# Side-chain swaps in a minibinder against a DUF1893 protein

The target was a DUF1893 domain-containing protein from a Chloroflexota bacterium. Its binding site combined a stretch of β-strand, whose backbone was open to hydrogen bonding, with a neighboring helical surface.

Target sequence: MTDLEIAKQKLNSDSLAFVIVNAGAILCAGTREGIGELIETIDALGDTLHGAALADKIVGKAVAMVARAAHIRAVYSPMMSQAACDALVVAHIPFEYDHLVPLVLNKRNDGPCPMERLTLPIDEPAQATAALREFVKARATQPLRTG

Starting design, a 94-residue helical minibinder: NKRRKLKLPPESLLKLVVQFLKLNAEASGVKDEDIDAFRDFLKEVLDEVSDEEELDLEQIKVYLERAYEKFVEKNGENRNLEKLLQAFLSILEQ

Structure prediction before any mutation:
Amino acid sequence: MTDLEIAKQKLNSDSLAFVIVNAGAILCAGTREGIGELIETIDALGDTLHGAALADKIVGKAVAMVARAAHIRAVYSPMMSQAACDALVVAHIPFEYDHLVPLVLNKRNDGPCPMERLTLPIDEPAQATAALREFVKARATQPLRTG
Amino acid sequence: NKRRKLKLPPESLLKLVVQFLKLNAEASGVKDEDIDAFRDFLKEVLDEVSDEEELDLEQIKVYLERAYEKFVEKNGENRNLEKLLQAFLSILEQ
Repeated sequence: MTDLEIAKQKLNSDSLAFVIVNAGAILCAGTREGIGELIETIDALGDTLHGAALADKIVGKAVAMVARAAHIRAVYSPMMSQAACDALVVAHIPFEYDHLVPLVLNKRNDGPCPMERLTLPIDEPAQATAALREFVKARATQPLRTG
Repeated sequence: NKRRKLKLPPESLLKLVVQFLKLNAEASGVKDEDIDAFRDFLKEVLDEVSDEEELDLEQIKVYLERAYEKFVEKNGENRNLEKLLQAFLSILEQ
């Protein structure tokens, strides 16, 4: 099995948000929704992720740009946005999906999710990753509004 | 040390290794009870060297090897566990 096939199989068989496979072994996985845990993982493991395969539950442009910045070799997702596909094509990263959507939508389904909205105008993977890191940091420090 | 700095606090190493072992256990034939035993020995090793705030790759290799030696002393050799630990180190070394 390829690293991408291993990652896809593990993602589909368990309740995981993402799976990273390198050299035939599952290097790490995350369970939290959103991109925060993926960014934490990339920051901690650095160059050890170079050439790894990523399977992620929802791949919009945000995840695609983070994967480019981390030098991920291949990507799978059950749901992938057109903007993610475009970003991966530009970087020559092969990908596979079950369902293609125009955009990753917010919870109300009336516009792009915040991460898609943030990264759509950004073309440089390092810039996108930096913007996402700040976005995640800002959300983690702000209380939810009640009512 | 000659790549983007892989530096892990001891607690982060413990969590990462245990997660890695559990994620690959079924495919590799490693039992949860052996993973739990290895975790305990690794925690022993890391507690003995608690002065380190972050571990580099060479320290990680030494401490995983020391923990496996402790595991073997009590439980005997476990070829599948040893292979998983070597795979983990190989990925970090690339």

All structures and binding outcomes described here were computed by a structure prediction model, and none was measured experimentally.

In the starting complex, binder helix 1 lay against the target strand. Its Phe20 covered target Ala25, Ile26 and Leu27, and its Leu23 met target Ile26, Cys28 and Ala29. Binder Gln19 and Asn24 hydrogen-bonded to the backbone of target Ala29 and Ile26, respectively, while binder Leu16 reached Leu45 on the target's helical surface. From binder helix 4, Ile91 rested against target Asn22 and Leu27, and Leu92 against target Thr48. Arg4, in the binder's N-terminal loop, formed a salt bridge with target Asp47.

Each mutant was made from, and compared with, the best design at that point, called the parent.

## 1. L23F

The L23F mutant came out far behind in the prediction. In the parent, Leu23 of helix 1 fitted against target Ile26, Cys28 and Ala29, but with phenylalanine there the model could not place the binder reliably. Both side chains are hydrophobic, so the likely problem was shape: a larger, rigid ring may not fit where the helix runs close to the strand. The starting design remained the parent.

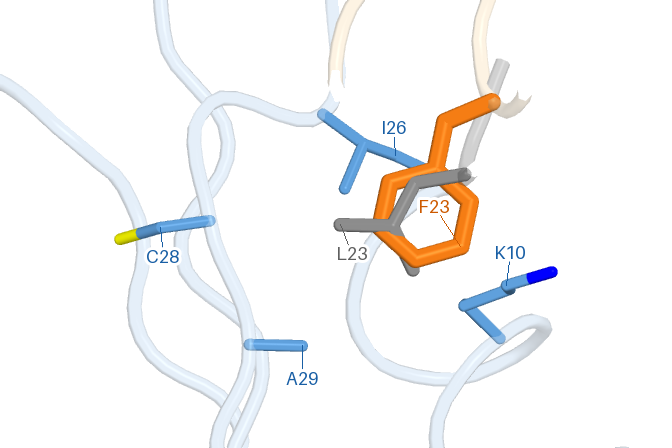
The L23F swap near target Lys10, Ile26, Cys28 and Ala29, with the old side chain in gray, the new one in orange and target residues in blue. The close-ups each come from a single predicted structure, whose polar contacts are dashed; the discussion ignores those that don't recur across predictions.

## 2. L8A, Q19E and N24E

With L8A, Q19E and N24E together, predicted binding was much weaker. Binder Leu8, in the N-terminal loop, had only grazed target Ala44, whereas Gln19 and Asn24 had tied helix 1 to the backbone of target Ala29 and Ile26. The mutant had no dependable bound arrangement.

An amide side chain can donate a hydrogen bond to a backbone carbonyl, which a charged glutamate cannot, and glutamate is also costly to remove from water. That may explain the loss, although the swaps were not separated. None was kept.

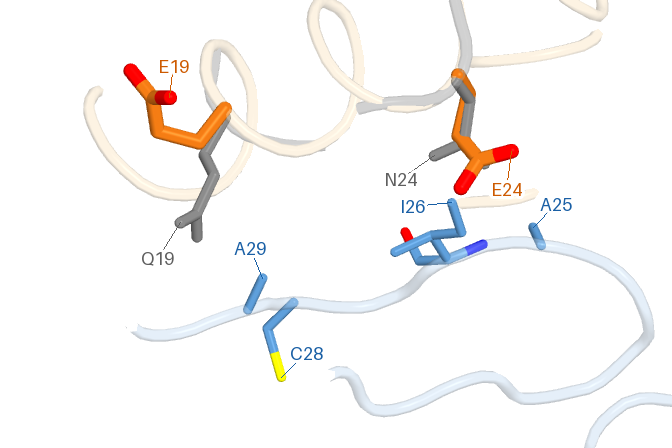
The N24E and Q19E swaps near target Ala25, Ile26, Cys28 and Ala29, with the mutant laid onto the parent's pose.

## 3. L6A

L6A was predicted to destabilize the complex severely. Binder Leu6, in the N-terminal loop, had made only light contact with target Ala44, Leu45 and Thr48, yet shortening it left the binder's position uncertain. Such faint contacts did not account for so large an effect. The leucine may have sheltered the edge of the hydrophobic interface or helped hold the loop in place. The parent was retained.

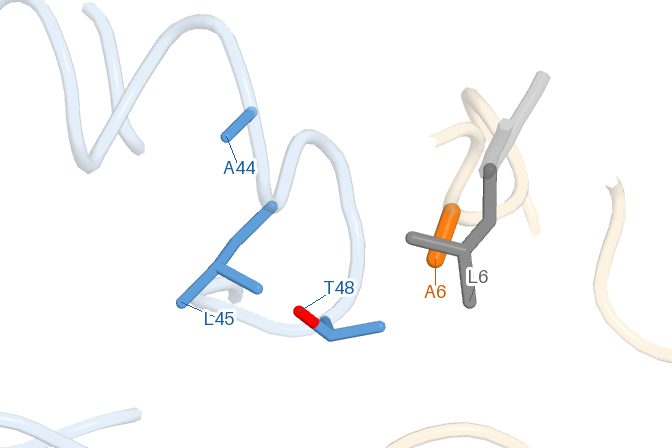
The L6A swap beside target Ala44, Leu45 and Thr48.

## 4. N24H and I91T

The mutant carrying N24H and I91T was far less likely to bind, by the model. In the parent, Asn24 of helix 1 lay against target Ile26 and bonded to its backbone, while Ile91 of helix 4 met target Asn22 and Leu27. No well-defined complex emerged after the swaps.

Histidine can form hydrogen bonds, but its ring may have spoiled the geometry at the strand. Threonine offers less nonpolar surface than isoleucine to a partner such as target Leu27. Either could have been responsible, and both were dropped.

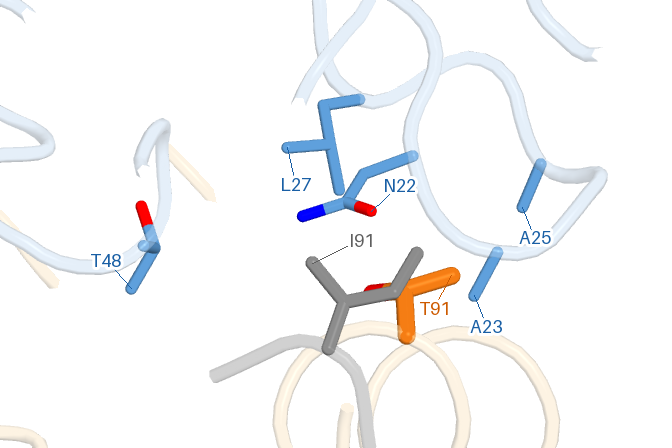
The I91T swap among target Asn22, Ala23, Ala25, Leu27 and Thr48.

## 5. K7R, L16F and E53P

Combining K7R, L16F and E53P put the mutant far ahead in the prediction. On helix 1, Leu16 had reached only target Leu45, whereas Phe16 spread across target Thr41, Ala44 and Leu45. In the binder's loops, Arg7 brushed target Ala44, where lysine had made no lasting contact, and position 53 stayed off the interface. Binder Gln19 also settled against target Ala29. Meanwhile, binder Arg4 lost its salt bridge to target Asp47, and binder Asn24 and Ile91 lost their packing against target Ile26 and Asn22, respectively.

Fuller coverage of the helical surface by the aromatic ring was a plausible cause of the gain, but no mutant isolated it. All three swaps passed into the new parent.

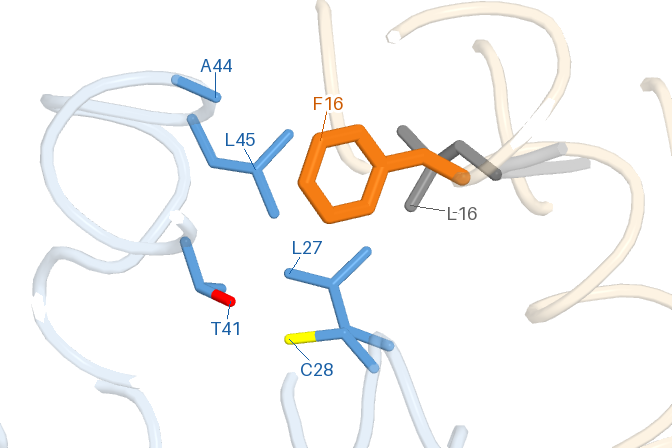
The L16F swap with target Leu27, Cys28, Thr41, Ala44 and Leu45.

## 6. K15Y, I91M and L92Y

Swapping in K15Y, I91M and L92Y made predicted binding much weaker. On helix 1, Tyr15 kept the lysine's glancing contact with target Glu37 and also skimmed target Ala29. On helix 4, Met91 still met target Leu27 and Tyr92 still met target Thr48, but binder Phe20 lost contact with target Ala25.

These modest changes explained the large drop poorly. A flexible methionine and a bulky tyrosine may have fitted less snugly than the branched side chains they replaced. The parent stayed as it was.

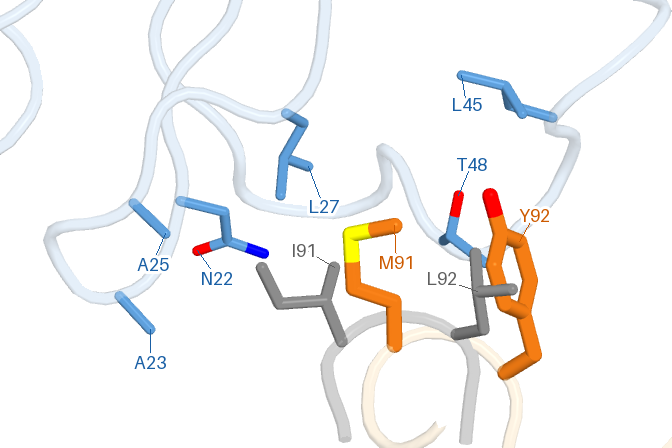
The I91M and L92Y swaps near target Asn22, Ala25, Leu27, Leu45 and Thr48.

## 7. L57M

L57M was predicted to stabilize the complex. Position 57 lay in binder helix 3, and neither leucine nor methionine made a persistent contact with the target. Elsewhere, binder Leu6 closed onto target Thr48, while binder Gln19 lost its packing against target Ala29. The contacts gave no direct explanation, though a small adjustment within the binder could have reached the interface. This mutant became the parent.

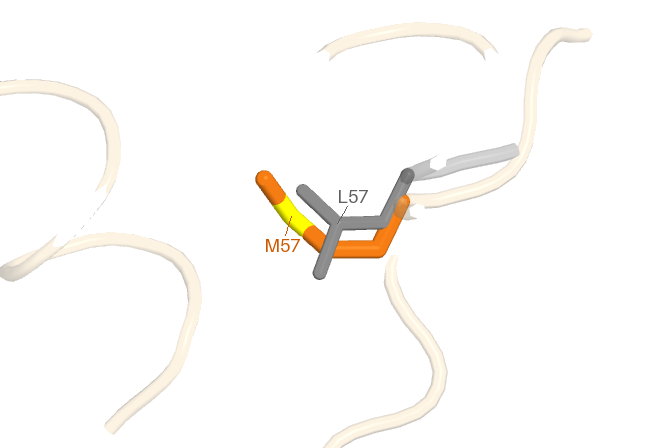
The L57M swap, with no target residue close enough to be drawn.

## 8. F16L, L23W and Q94W

F16L, L23W and Q94W together left the mutant far behind in the prediction. The parent's Phe16 had covered target Thr41, Ala44 and Leu45, its Leu23 had sat against target Ile26, Cys28 and Ala29, and its C-terminal Gln94 had just reached target Asn22. The model found no convincing placement for the mutant.

Leucine at binder position 16 had been compatible with a defined complex in the starting design, while tryptophan at position 23 echoed the earlier L23F result. Crowding at the strand was therefore a reasonable suspect, although the other swaps may have contributed. All were discarded.

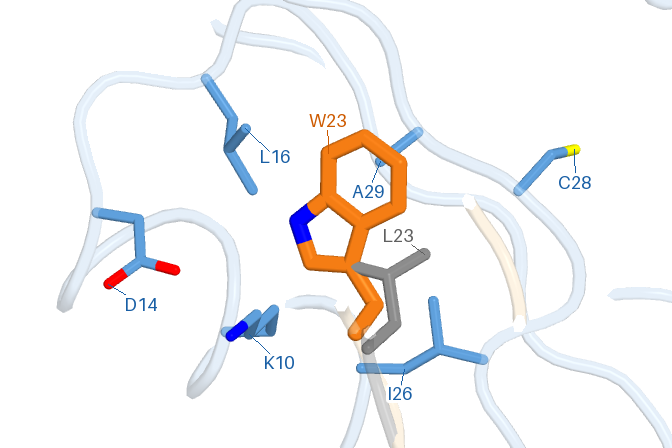
The binder's L23W swap near target Lys10, Asp14, Leu16, Ile26, Cys28 and Ala29.

## 9. S12K and A87K

With S12K and A87K, the design was more likely to bind, by the model. Ala87 of helix 4 had not engaged the target, but Lys87 lay along target Ala23 and Ala25 and hydrogen-bonded to the backbone of that Ala23. Position 12 of helix 1 made no sustained contact as either serine or lysine.

Lysine suits such a rim position because its hydrocarbon stem can cover small nonpolar residues while its amino group reaches a carbonyl. The new contact was a likely contributor, though neither swap was tested alone. Both were carried forward in the new parent.

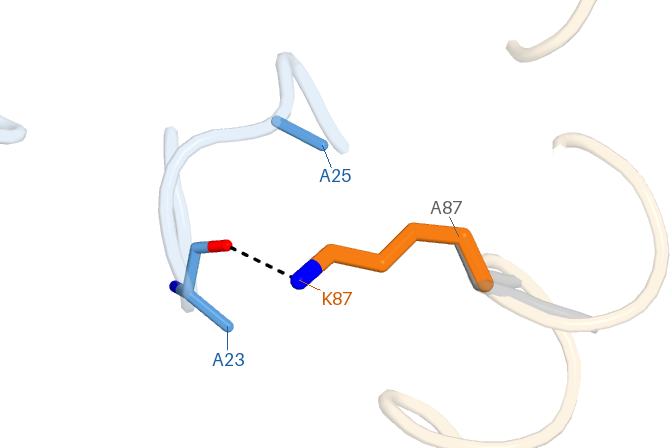
The A87K swap beside target Ala23 and Ala25.

## 10. L8K, F20P and N24Y

The combination of L8K, F20P and N24Y was predicted to destabilize the complex greatly. In the parent, Leu8 rested on target Ala44, Phe20 spanned target Ala25 to Leu27, and Asn24 both touched target Ile26 and bonded to its backbone. The mutant's binding mode was unresolved.

Proline removed the aromatic surface and, lacking a backbone NH, probably distorted helix 1. Tyrosine was likely too long to reproduce the asparagine's bond, and lysine brought charge to a nonpolar loop contact. Their effects could not be separated, and none was adopted.

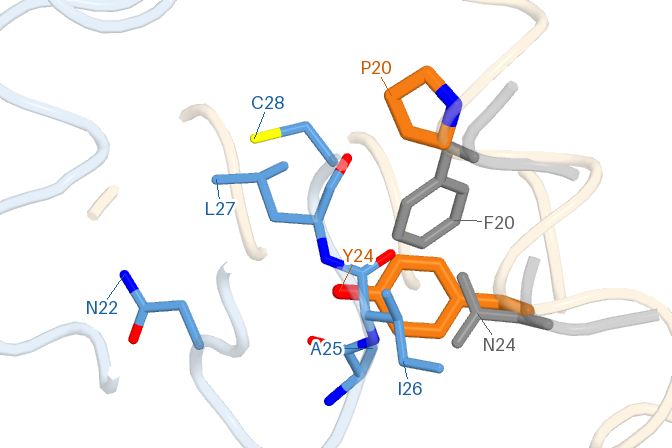
The N24Y and F20P swaps near target Asn22 and Ala25 to Cys28, with the mutant laid onto the parent's pose.

## 11. L14H

L14H left predicted binding about the same. Although position 14 belonged to binder helix 1, neither side chain held a contact with the target, which probably explained the tolerance. The parent kept its leucine.

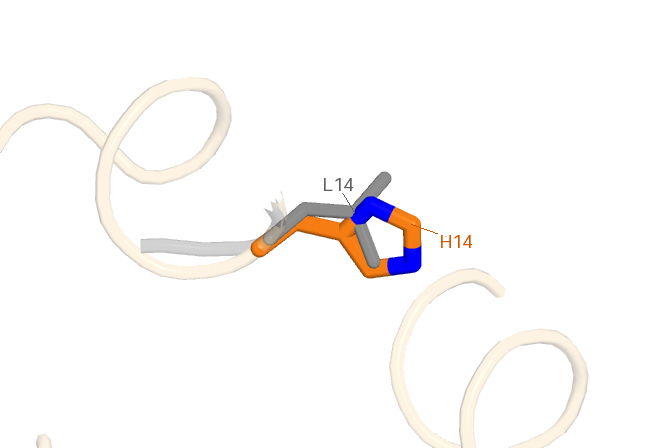
The L14H swap, with no target residue near enough to show.

## 12. A37S, K83A and L89I

The mutant with A37S, K83A and L89I came out roughly level with the parent in the prediction. Position 37 in helix 2 and positions 83 and 89 in helix 4 were outside the interface before and after. The binder apparently absorbed an added hydroxyl, a lost charge and altered branching, but the swaps were not kept.

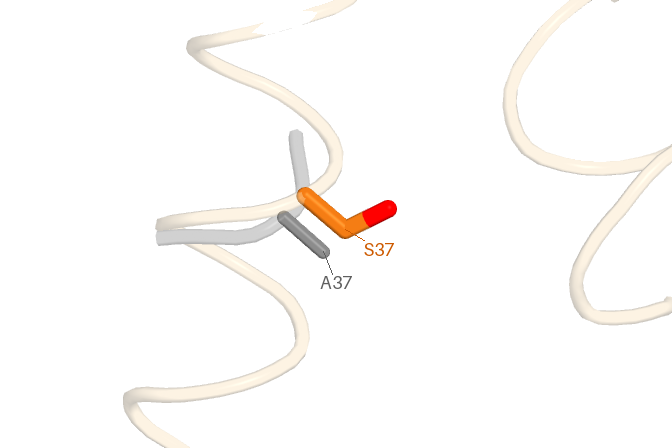
The A37S swap, with no target residue within drawing range.

## 13. K22R

After K22R, the design was about as likely to bind as before, by the model. Unlike its helix 1 neighbor Leu23, this position had no regular partner on the target with either side chain, and the swap preserved the positive charge. The parent was unchanged.

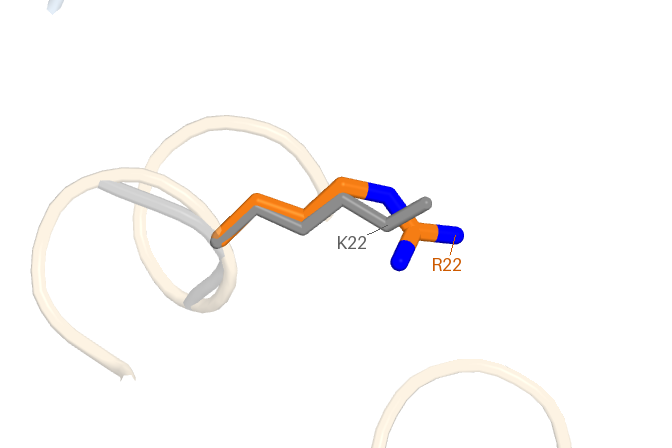
The K22R swap, too far from the target for any of its residues to be drawn.

## 14. K31S and V72A

K31S and V72A were predicted neither to stabilize nor to destabilize the complex appreciably. Binder position 31 lay in a loop and position 72 in helix 3. Neither engaged the target in parent or mutant, so the smaller side chains gave up no contact. They were not carried forward.

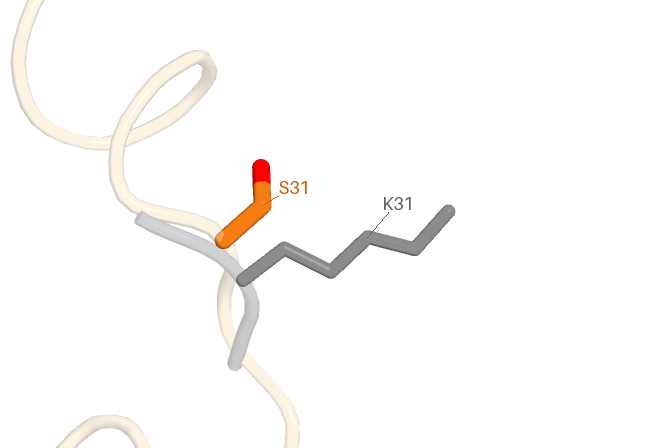
The K31S swap, with no target residue close enough to appear.

## 15. K2L and R3H

With K2L and R3H, predicted binding was essentially unchanged. In the N-terminal loop, binder Arg3 had lain against target Asp47 and His50 and hydrogen-bonded to the latter, whereas His3 only brushed target Asp47. Position 2 remained free of lasting contacts. The arginine's interactions may have been worth little, as is common on exposed loops where water competes for hydrogen bonds. The parent was retained.

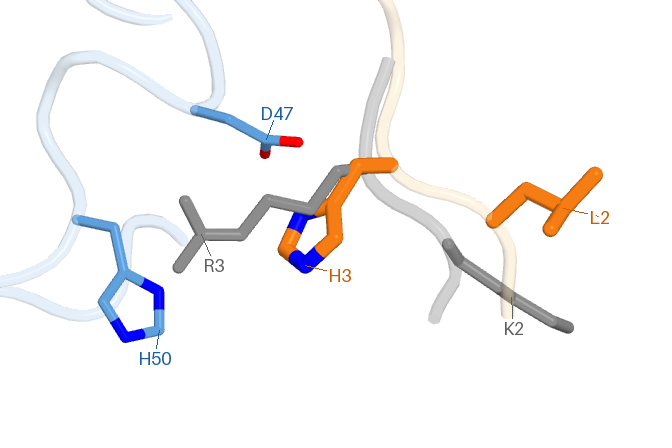
The R3H and K2L swaps with target Asp47 and His50.

## 16. K2L, L21V and E77G

The K2L, L21V and E77G mutant finished about even with the parent in the prediction. Binder loop positions 2 and 77 and helix 1 position 21 had no consistent target contacts with old or new side chains, in keeping with the neutral result. The swaps were not adopted.

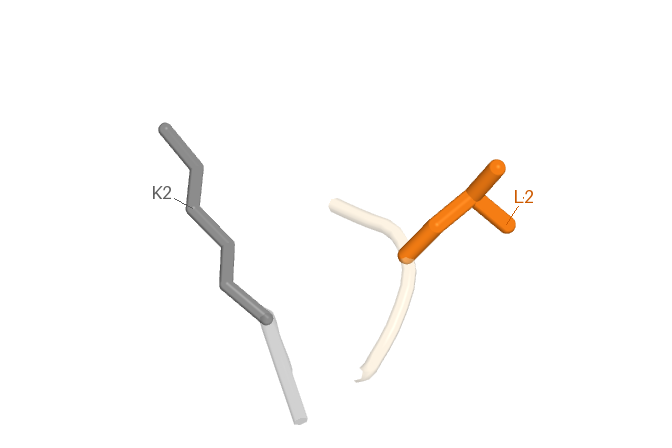
The K2L swap with the parent laid onto the mutant's pose and no target residue close enough to be drawn.

## The final design and what the predictions favored

The best design was mutant 9, which carried K7R, S12K, L16F, E53P, L57M and A87K. It came out far ahead of the starting design in the prediction, with a confidently modelled interface.

Final sequence: NKRRKLRLPPEKLLKFVVQFLKLNAEASGVKDEDIDAFRDFLKEVLDEVSDEPELDMEQIKVYLERAYEKFVEKNGENRNLEKLLQKFLSILEQ

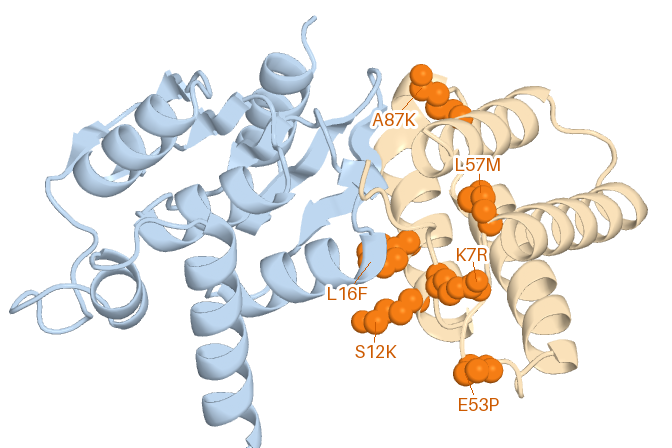
The whole final complex, with the target in pale blue, the binder in pale orange and side chains that differ from the start as orange spheres.

The predictions favored a binder that covered both the target's strand and its helical surface with well-fitted hydrophobic side chains. On helix 1, this meant an aromatic Phe16 against target Cys28, Thr41, Ala44 and Leu45, Phe20 over target Ala25 to Leu27, and an aliphatic Leu23 against target Ile26, Cys28 and Ala29. Branched nonpolar residues completed the patch: Ile91 and Leu92 from helix 4, and Leu6 and Leu8 from the N-terminal loop.

Around that patch, the favored polar side chains bonded to the target's backbone: binder Gln19 to Ala29, Asn24 to Ile26 and Lys87 to Ala23. Polar side-chain contacts from binder Arg3 and Arg4 appeared dispensable, and swaps outside the interface were mostly neutral, with L57M a favorable exception.

The clearest things to avoid, each shown by a single swap, were an aromatic ring at binder position 23 and trimming Leu6 to alanine. On the less direct evidence of combined swaps, the predictions also favored keeping neutral amides at positions 19 and 24, keeping proline out of position 20, and leaving branched aliphatic side chains at positions 91 and 92.